The target is a cyclophilin TM1367-like domain-containing protein from a Thermoproteota archaeon, possibly one domain of it: MLEGVGEYTIKMRTKSGTIKILLTRHLSPITVERLHKSVPLSGLTIKTKDLLYISVNLEGRLERPLRRLKKGQLAFSPANKSIIIALEDLDIDFPVTPLGEVIEGMEVLTSLGTGEKVVLFN

The starting binder is a nanobody, numbered sequentially along its chain: QVQLVESGGGLVQAGGSLRLSCAASGSSFSFYFVGWYRQAPGKQRELVAVIASGGSTNYADSVEGRSTISSDNAKNTVYLQLSSLKPEDTAVYYCNALLIDDERPTGLLQYWGQGTQVTVSS

In silico complex, binder last:
Amino acid sequence: MLEGVGEYTIKMRTKSGTIKILLTRHLSPITVERLHKSVPLSGLTIKTKDLLYISVNLEGRLERPLRRLKKGQLAFSPANKSIIIALEDLDIDFPVTPLGEVIEGMEVLTSLGTGEKVVLFN
Amino acid sequence: QVQLVESGGGLVQAGGSLRLSCAASGSSFSFYFVGWYRQAPGKQRELVAVIASGGSTNYADSVEGRSTISSDNAKNTVYLQLSSLKPEDTAVYYCNALLIDDERPTGLLQYWGQGTQVTVSS
């Protein structure tokens, strides 16, 4: 784990285990700081083929948007009010605010389904 | 094509209760992720409650303990029961439904209702 100025490690607790996430402030300074300050933050999962959405009560807007994600990359979708995690490399048809990446526990994510409660925390 | 129609809003005194309904045409809620959101004048739209097709729920902190989201798949309807209403609950309440469609790059189709006004007087 590498932490520079404005890098934060957070965790996500699921029924199948805990995942480590690196948030990288310089990707989206406003949104990353807001997320970091909002933990503990509960969400519900929506599992699709290539994306895991986590419906959360997080305020945010598009910031330095991307339309392509790499496997394990974490982003925020203002339109869906969701944190999203890419399960595979893919192009997406809506813009998202990049936040960081999963650094441990990708296998836990692949075992999750839709409607599972998760908690993001320090 | 899915259409969502909210109903059940109105004027209510503080401490009272309302049940909001979100009725869908063209599809069943049993395979949807359904959320209730609200927007007060001058504020951003915020999450109130969500229910996944398997019955799991999540609530915003501001309504936890005094709201219940539920579904009646036979009627293609999702309900939001609000109790112990406060003036700060005054808002337009919107229903949002997500259908999982793995043939889309994002895996989701999103539908919004027109909204129903809730006004809580003191």
């Amino acid at each position: 784990m590498l932490e520079g100025v404005g890098e934060y490690t957070i965790k996500m607790r699921t029924k199948s285990g805990t995942i480590k996430i690196l948030l990288t402030r310089h990707l989206s300074p406003i949104t990353v700081e807001r997320l970091h300050k909002s933990v503990p933050l509960s969400g519900l999962t929506i599992k699709t083929k290539d994306l895991l959405y986590i419906s959360v009560n997080l305020e945010g807007r598009l910031e330095r948007p991307l339309r392509r994600l790499k496997k394990g990359q974490l982003a925020f979708s203002p339109a869906n009010k969701s944190i999203i995690i890419a399960l595979e490399d893919l192009d997406i048809d809506f813009p998202v605010t990049p936040l960081g990446e999963v650094i441990e526990g990708m296998e836990v994510l692949t075992s999750l389904g839709t409607g599972e409660k998760v908690v993001l925390f320090n | 094509q899915v259409q969502l129609v909210e109903s059940g809003g109105g004027l209510v005194q503080a401490g009272g209760s309302l049940r909001l309904s979100c009725a869908a045409s063209g599809s069943s809620f049993s395979f949807y992720f359904v959320g209730w959101y609200r927007q007060a004048p001058g504020k951003q739209r915020e999450l109130v409650a969500v229910i996944a097709s398997g019955g799991s729920t999540n609530y915003a902190d501001s309504v936890e303990g005094r709201s219940t989201i539920s579904s009646d798949n036979a009627k293609n309807t999702v309900y939001l029961q609000l109790s112990s209403l406060k003036p700060e609950d005054t808002a337009v309440y919107y229903c949002n439904a997500l259908l999982i469609d793995d043939e889309r790059p994002t895996g989701l189709l999103q539908y919004w209702g027109q909204g129903t006004q809730v006004t809580v007087s003191s």

The site on the target comprises strands bearing Leu44, Ile46, Tyr53, Ser55 and Lys81, bordered by loops bearing Lys49, Asp93 and Phe94. The nanobody meets it with all three CDR loops and part of its framework. Every structure and outcome described here is computed, not measured.

## Variant 1: Gly107

Aspartate goes in place of Gly107, a CDR3 residue that grazes target Thr48. The variant underperforms in silico. No reliable complex emerges, though repulsion from nearby target Asp93 is a plausible cause.

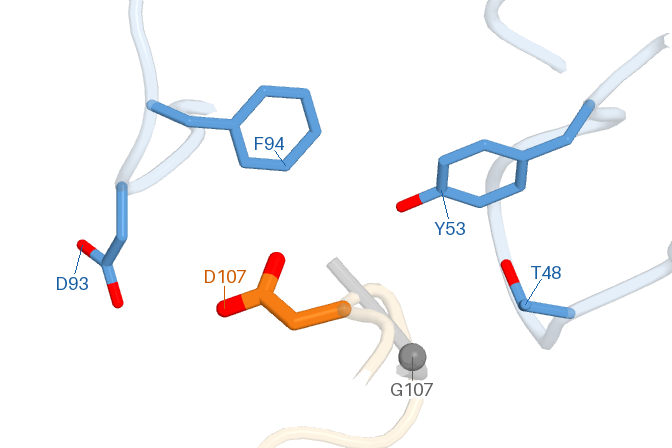
Aspartate in place of Gly107 near target Thr48 and Asp93, with the old residue gray, the new orange and the target blue. These views use one predicted model apiece and draw its polar contacts as dashes; only those that persist from model to model count as bonds in the text.

## Variant 2: Tyr32 and Phe33

CDR1 takes proline in place of Tyr32, which has no stable contact, and leucine in place of Phe33, which rests against target Leu44, Ile46 and Ser55. The pair is computed to be strongly favorable and becomes the running best. Pro32 brushes target Thr114, while Leu33 keeps only the two hydrophobic partners. Proline may stiffen the loop, or leucine may fit better.

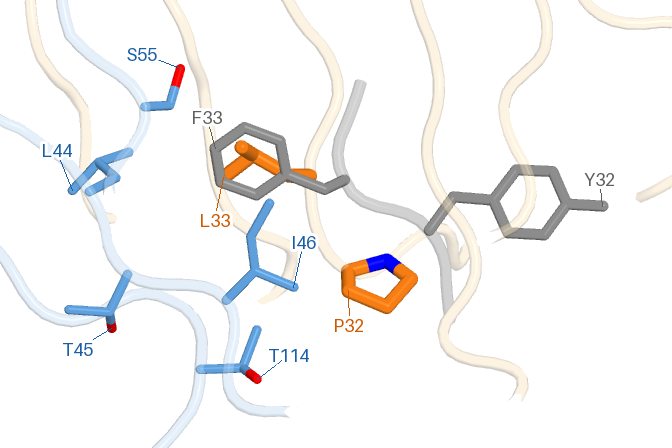
Pro32 and Leu33 beside target Leu44, Ile46 and Thr114.

## Variant 3: Asp102 and Thr106

CDR3 receives threonine in place of Asp102, which hydrogen-bonds to target Lys49's backbone, and isoleucine in place of Thr106, which contacts target Phe94 and bonds through its backbone to Tyr53. By the model, binding is far less likely. Thr102 retains a backbone bond, but Ile106 lies against target Asp93 and the nanobody moves, losing framework contacts with target Lys81. An anchor may have been disturbed.

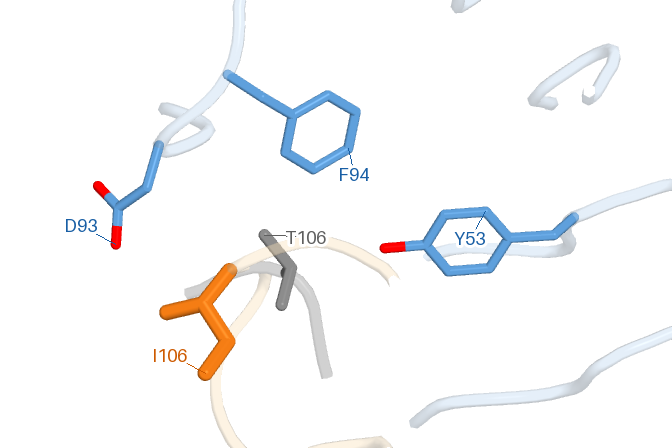
Isoleucine in place of Thr106 near target Tyr53, Asp93 and Phe94.

## Variant 4: Pro105 and Thr106

Isoleucine in place of Thr106 now accompanies lysine in place of Pro105, which leans on target Asp93. The combination is computed to be unfavorable. Both new residues make only glancing contact, and the bond to target Tyr53 disappears, suggesting a loosened loop.

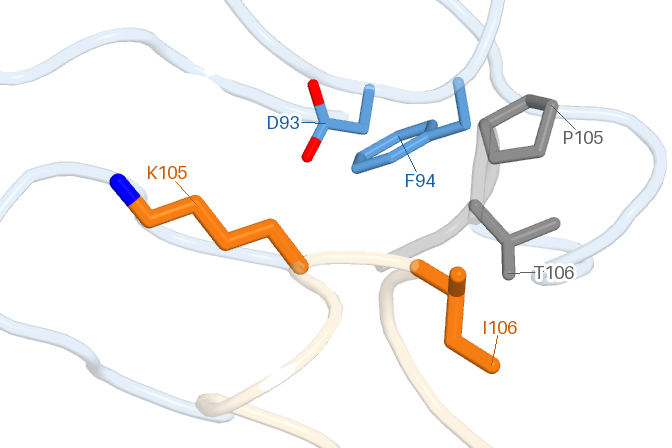
Lys105 and Ile106 near target Asp93 and Phe94, with the old binder superimposed.

## Variant 5: Asn58 and Leu98

The mutations are tryptophan in place of Asn58, a CDR2 residue bonded to target Ser42 and touching Gly43 and Leu44, and isoleucine in place of Leu98, a CDR3 residue against target Ile46. Computed performance is essentially unchanged, so the running best stands. Both replacements keep their partners, and Trp58 adds a bond to target Ser42 without evident benefit.

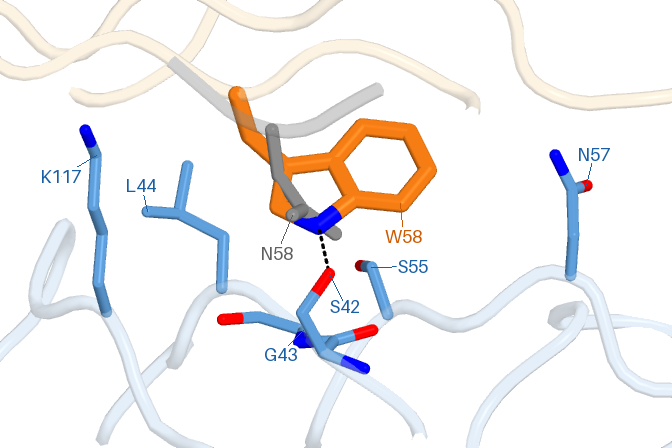
Tryptophan in place of Asn58 beside target Ser42, Gly43 and Leu44.

## Variant 6: Val50

CDR2 takes threonine in place of Val50, which contacts target Leu44. This variant outperforms the running best in silico and replaces it. Thr50 touches that leucine only lightly, but binder Leu47 gains target Ser55 and binder Asn58 bonds again to Ser42. A polar group of similar size may let these neighbors settle.

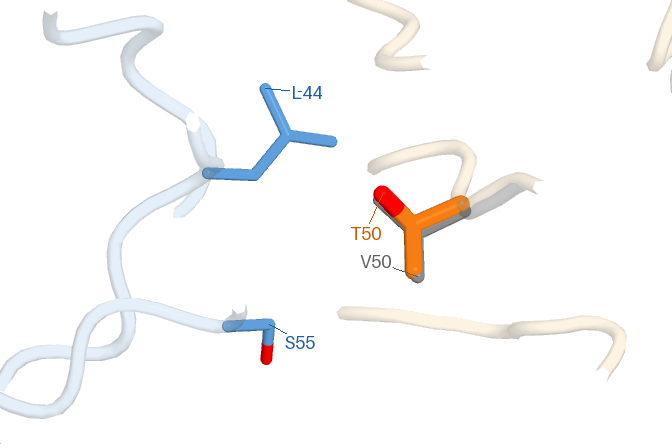
Threonine in place of Val50 near target Leu44 and Ser55.

## Variant 7: Asn58 and Leu98

Tryptophan in place of Asn58 and isoleucine in place of Leu98 return on the new background, where the old residues still meet target Ser42 to Leu44 and Ile46, respectively. Binding is about as likely as before, by the model, and neither is retained. Their contacts match the originals, so the larger ring apparently adds little.

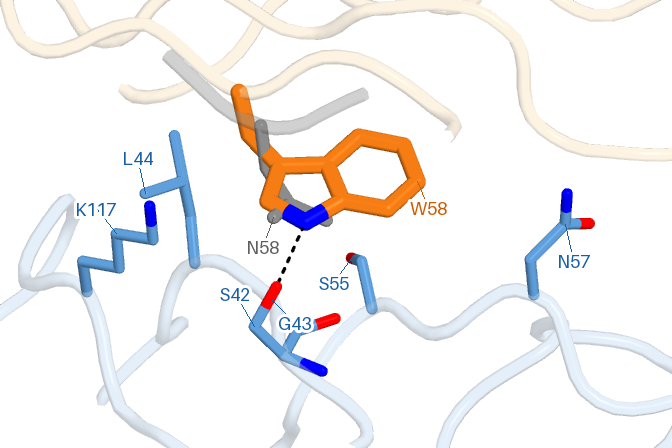
Tryptophan in place of Asn58 along target Ser42 to Leu44.

## Variant 8: Leu98 and Ile100

CDR3 receives glutamine in place of Leu98 and valine in place of Ile100. Both old residues contact target Ile46, and Ile100 also reaches Thr114. The pair is computed to be favorable and is carried forward. Gln98 skims target Ile46 and Ser55, while Val100 meets Thr48. Binder Thr106 gains a backbone bond to target Thr48 and contacts with Leu51 and Ile92, so the loop probably seats better.

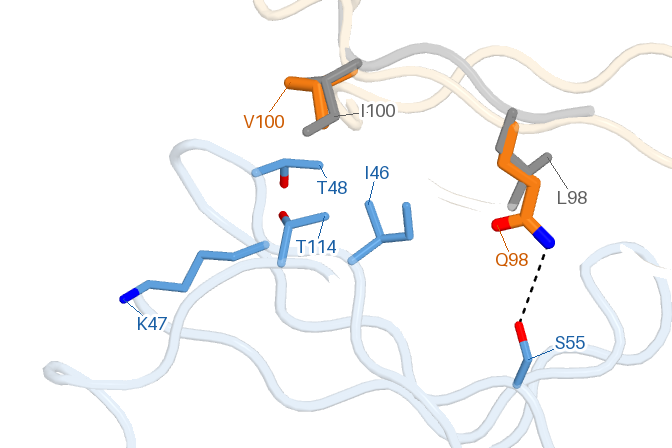
Gln98 and Val100 near target Ile46, Thr48 and Ser55.

## Variant 9: Leu33 and Asp102

Phenylalanine returns in place of Leu33, which covers target Leu44 and Ile46, with arginine in place of Asp102, the partner of target Lys49. In silico, the variant underperforms badly. Phe33 regains target Ser55, but Arg102 finds no lasting partner and binder Thr106 loses its bond to Thr48. Either aromatic bulk or positive charge near the lysine could be responsible.

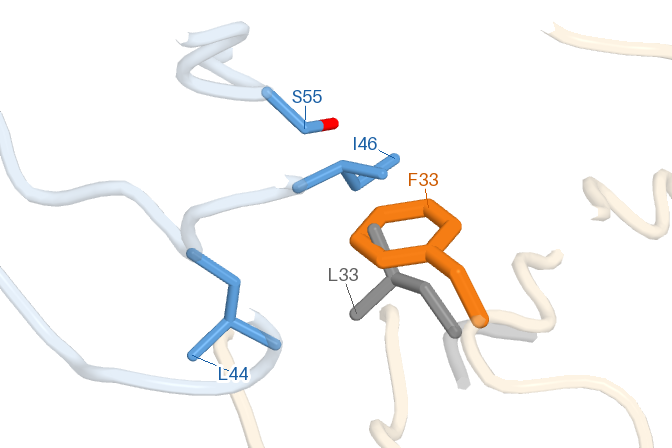
Phenylalanine in place of Leu33 against target Leu44, Ile46 and Ser55.

## Variant 10: Val100 and Thr106

Glutamine goes in place of Val100, which contacts target Thr48, and methionine in place of Thr106, which bonds to target Thr48 and Tyr53 amid Leu51, Ile92 and Phe94. The result is computed to be strongly unfavorable. Without a dependable complex, crowding by the longer side chains remains conjecture.

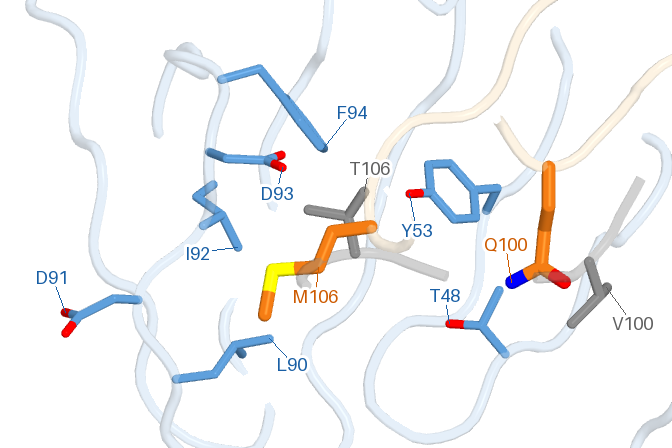
Gln100 and Met106 near target Thr48, Tyr53 and Phe94.

## Variant 11: Gly107

The sole mutation is glutamate in place of Gly107, still only grazing target Thr48. The model makes this variant much less likely to bind. Glu107 reaches target Phe94 but lies close to Asp93, and the nanobody repositions, shedding framework contacts. Like-charge repulsion would fit both acidic replacements.

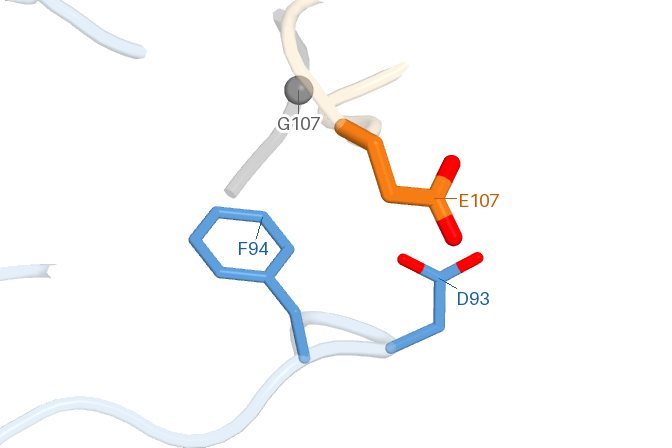
Glutamate in place of Gly107 near target Asp93 and Phe94, with the old binder superimposed.

## Variant 12: Asp102 and Gly107

This variant has valine in place of Asp102, bonded to target Lys49, and arginine in place of Gly107, beside target Thr48. It is computed to be neutral and is set aside. Arg107 forms a salt bridge with target Asp93. Val102 loses contact, although binder Pro105 takes up Lys49, and binder Thr106 leaves Ile92 and Phe94. Gains and losses may cancel.

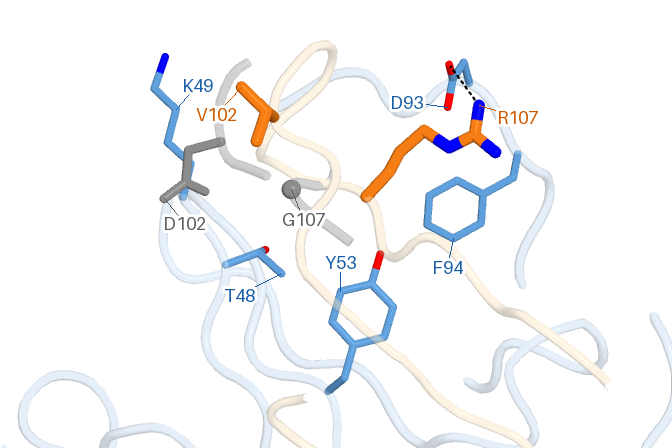
Val102 and Arg107 with target Lys49, Asp93 and Phe94.

## Variant 13: Ser56

CDR2 takes arginine in place of Ser56, which hydrogen-bonds to target Gly115's backbone. The mutation is computed to be highly unfavorable. Arg56 pairs with target Glu116 but approaches the like charge of Lys15, and the binder is displaced. The salt bridge seemingly cannot offset the lost bond and framework contacts.

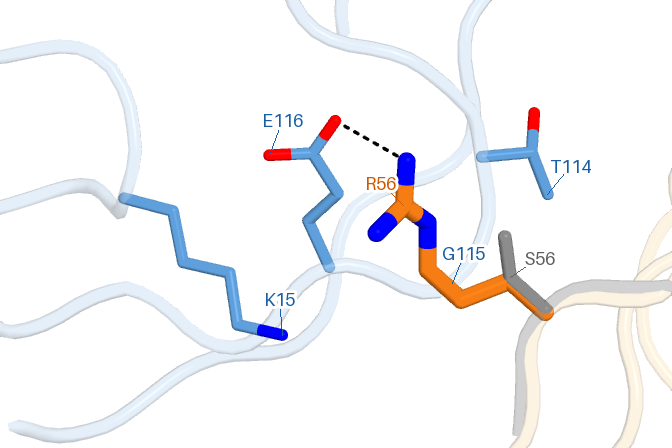
Arginine in place of Ser56 near target Lys15 and Glu116, with the old binder superimposed.

## Variant 14: Ser56 and Thr106

Asparagine in place of Ser56, bonded to target Gly115, comes with leucine in place of Thr106, bonded to target Thr48 and Tyr53. Together they underperform by a wide margin in silico. Asn56 keeps its bond, whereas Leu106 preserves the hydrophobic contacts but loses both backbone bonds. Threonine may help hold the required loop shape.

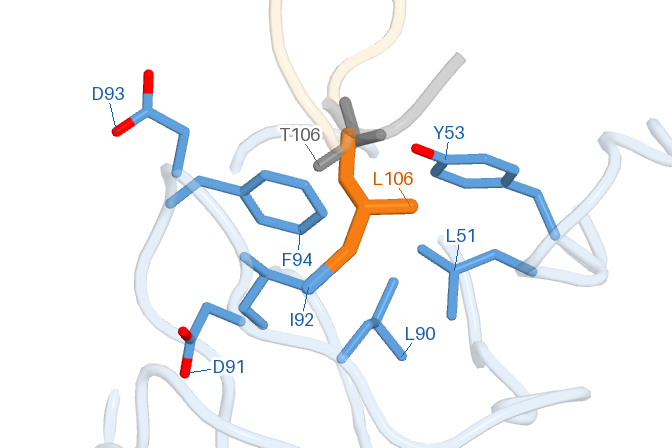
Leucine in place of Thr106 among target Leu51, Tyr53, Ile92 and Phe94.

## Variant 15: Thr57 and Asn58

CDR2 receives isoleucine in place of Thr57, whose backbone bonds to target Lys117, and serine in place of Asn58, bonded to target Ser42. Binding becomes less likely, by the model. Ile57 makes only slight contact, and Ser58 keeps target Gly43 and Leu44 but not Ser42. The missing hydrogen bonds probably explain the decline.

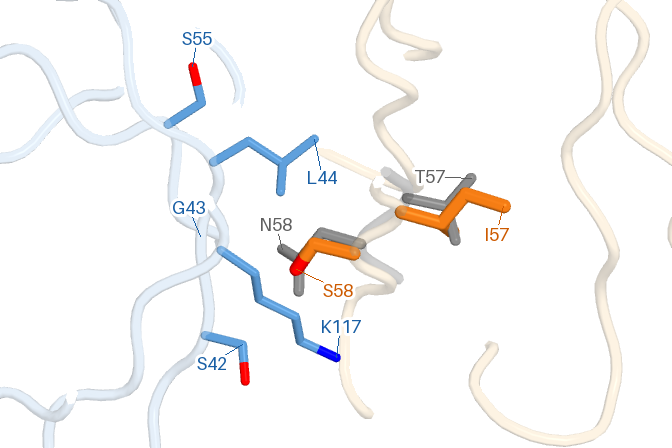
Ile57 and Ser58 near target Ser42, Leu44 and Lys117.

## Variant 16: Asp102 and Gly107

CDR3 takes tryptophan in place of Asp102, at target Lys49, and threonine in place of Gly107, near target Thr48. This pairing is computed to be very unfavorable. No trustworthy arrangement is predicted, so contacts offer no explanation.

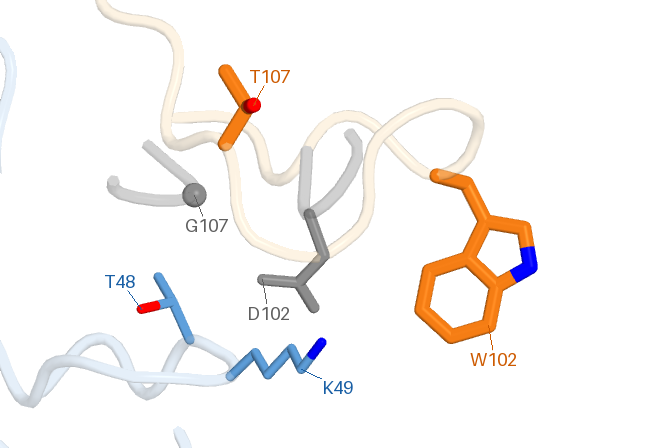
Trp102 and Thr107, superimposed on the earlier pose, near target Thr48 and Lys49.

## Variant 17: Thr50

Arginine goes in place of Thr50, which lightly touches target Leu44 and Ser55. The variant underperforms severely in silico. Arg50 bonds to target Ser55 and the Lys81 backbone, but binder Leu47 loses Ser55 and Val56, and binder Asn58 loses a bond to Ser42. The long side chain probably crowds its neighbors.

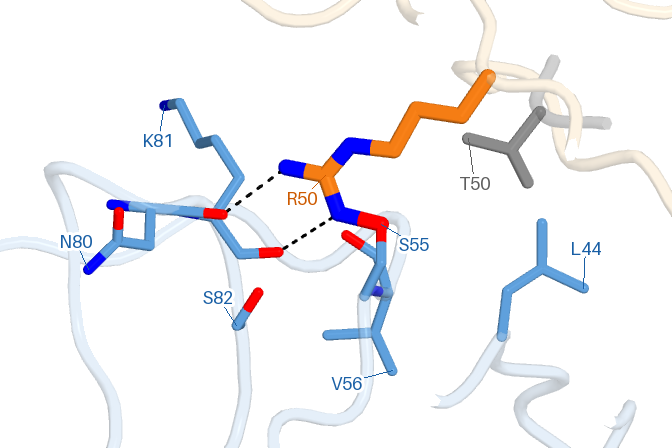
Arginine in place of Thr50 near target Ser55 and Lys81.

## What the predictions favor

The overall best is variant 8, which carries Pro32, Leu33, Thr50, Gln98 and Val100 and far outperforms the starting nanobody in silico: QVQLVESGGGLVQAGGSLRLSCAASGSSFSFPLVGWYRQAPGKQRELVATIASGGSTNYADSVEGRSTISSDNAKNTVYLQLSSLKPEDTAVYYCNAQLVDDERPTGLLQYWGQGTQVTVSS

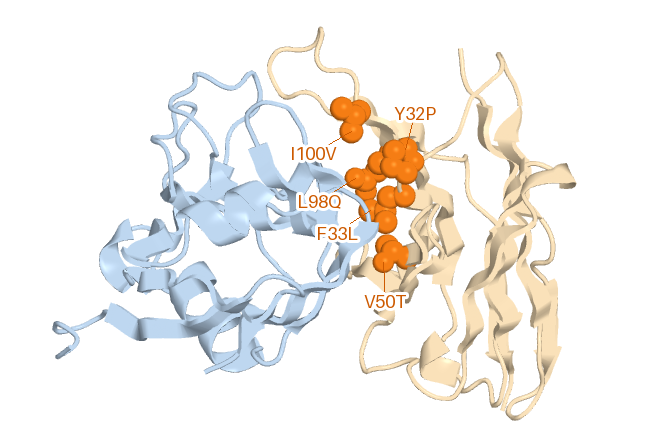
The final complex, with the target pale blue, the binder pale orange and the mutated side chains as orange spheres.

The predictions favor modest side chains over the target's strands: binder Leu33 on Leu44 and Ile46, a small polar residue at 50, and Val100 on Thr48. Pro32 with Leu33, and Gln98 with Val100, are supported only as pairs. Binder Tyr37, Arg45 and Leu47 supply framework contacts with target Lys81 and Ser55 to Asn57.

Hydrogen bonds secure the edges. Binder Ser56 meets target Gly115, Thr57 meets Lys117, Asn58 meets Ser42 (as tryptophan also can), and Asp102 meets Lys49. Binder Thr106 combines backbone bonds with hydrophobic contact around target Phe94, and every variant replacing it underperforms in silico, though always alongside another mutation.

The model disfavors acids at binder position 107, near target Asp93, and arginine at 50 or 56. New polar contacts are predicted to bring little when they cost the established ones.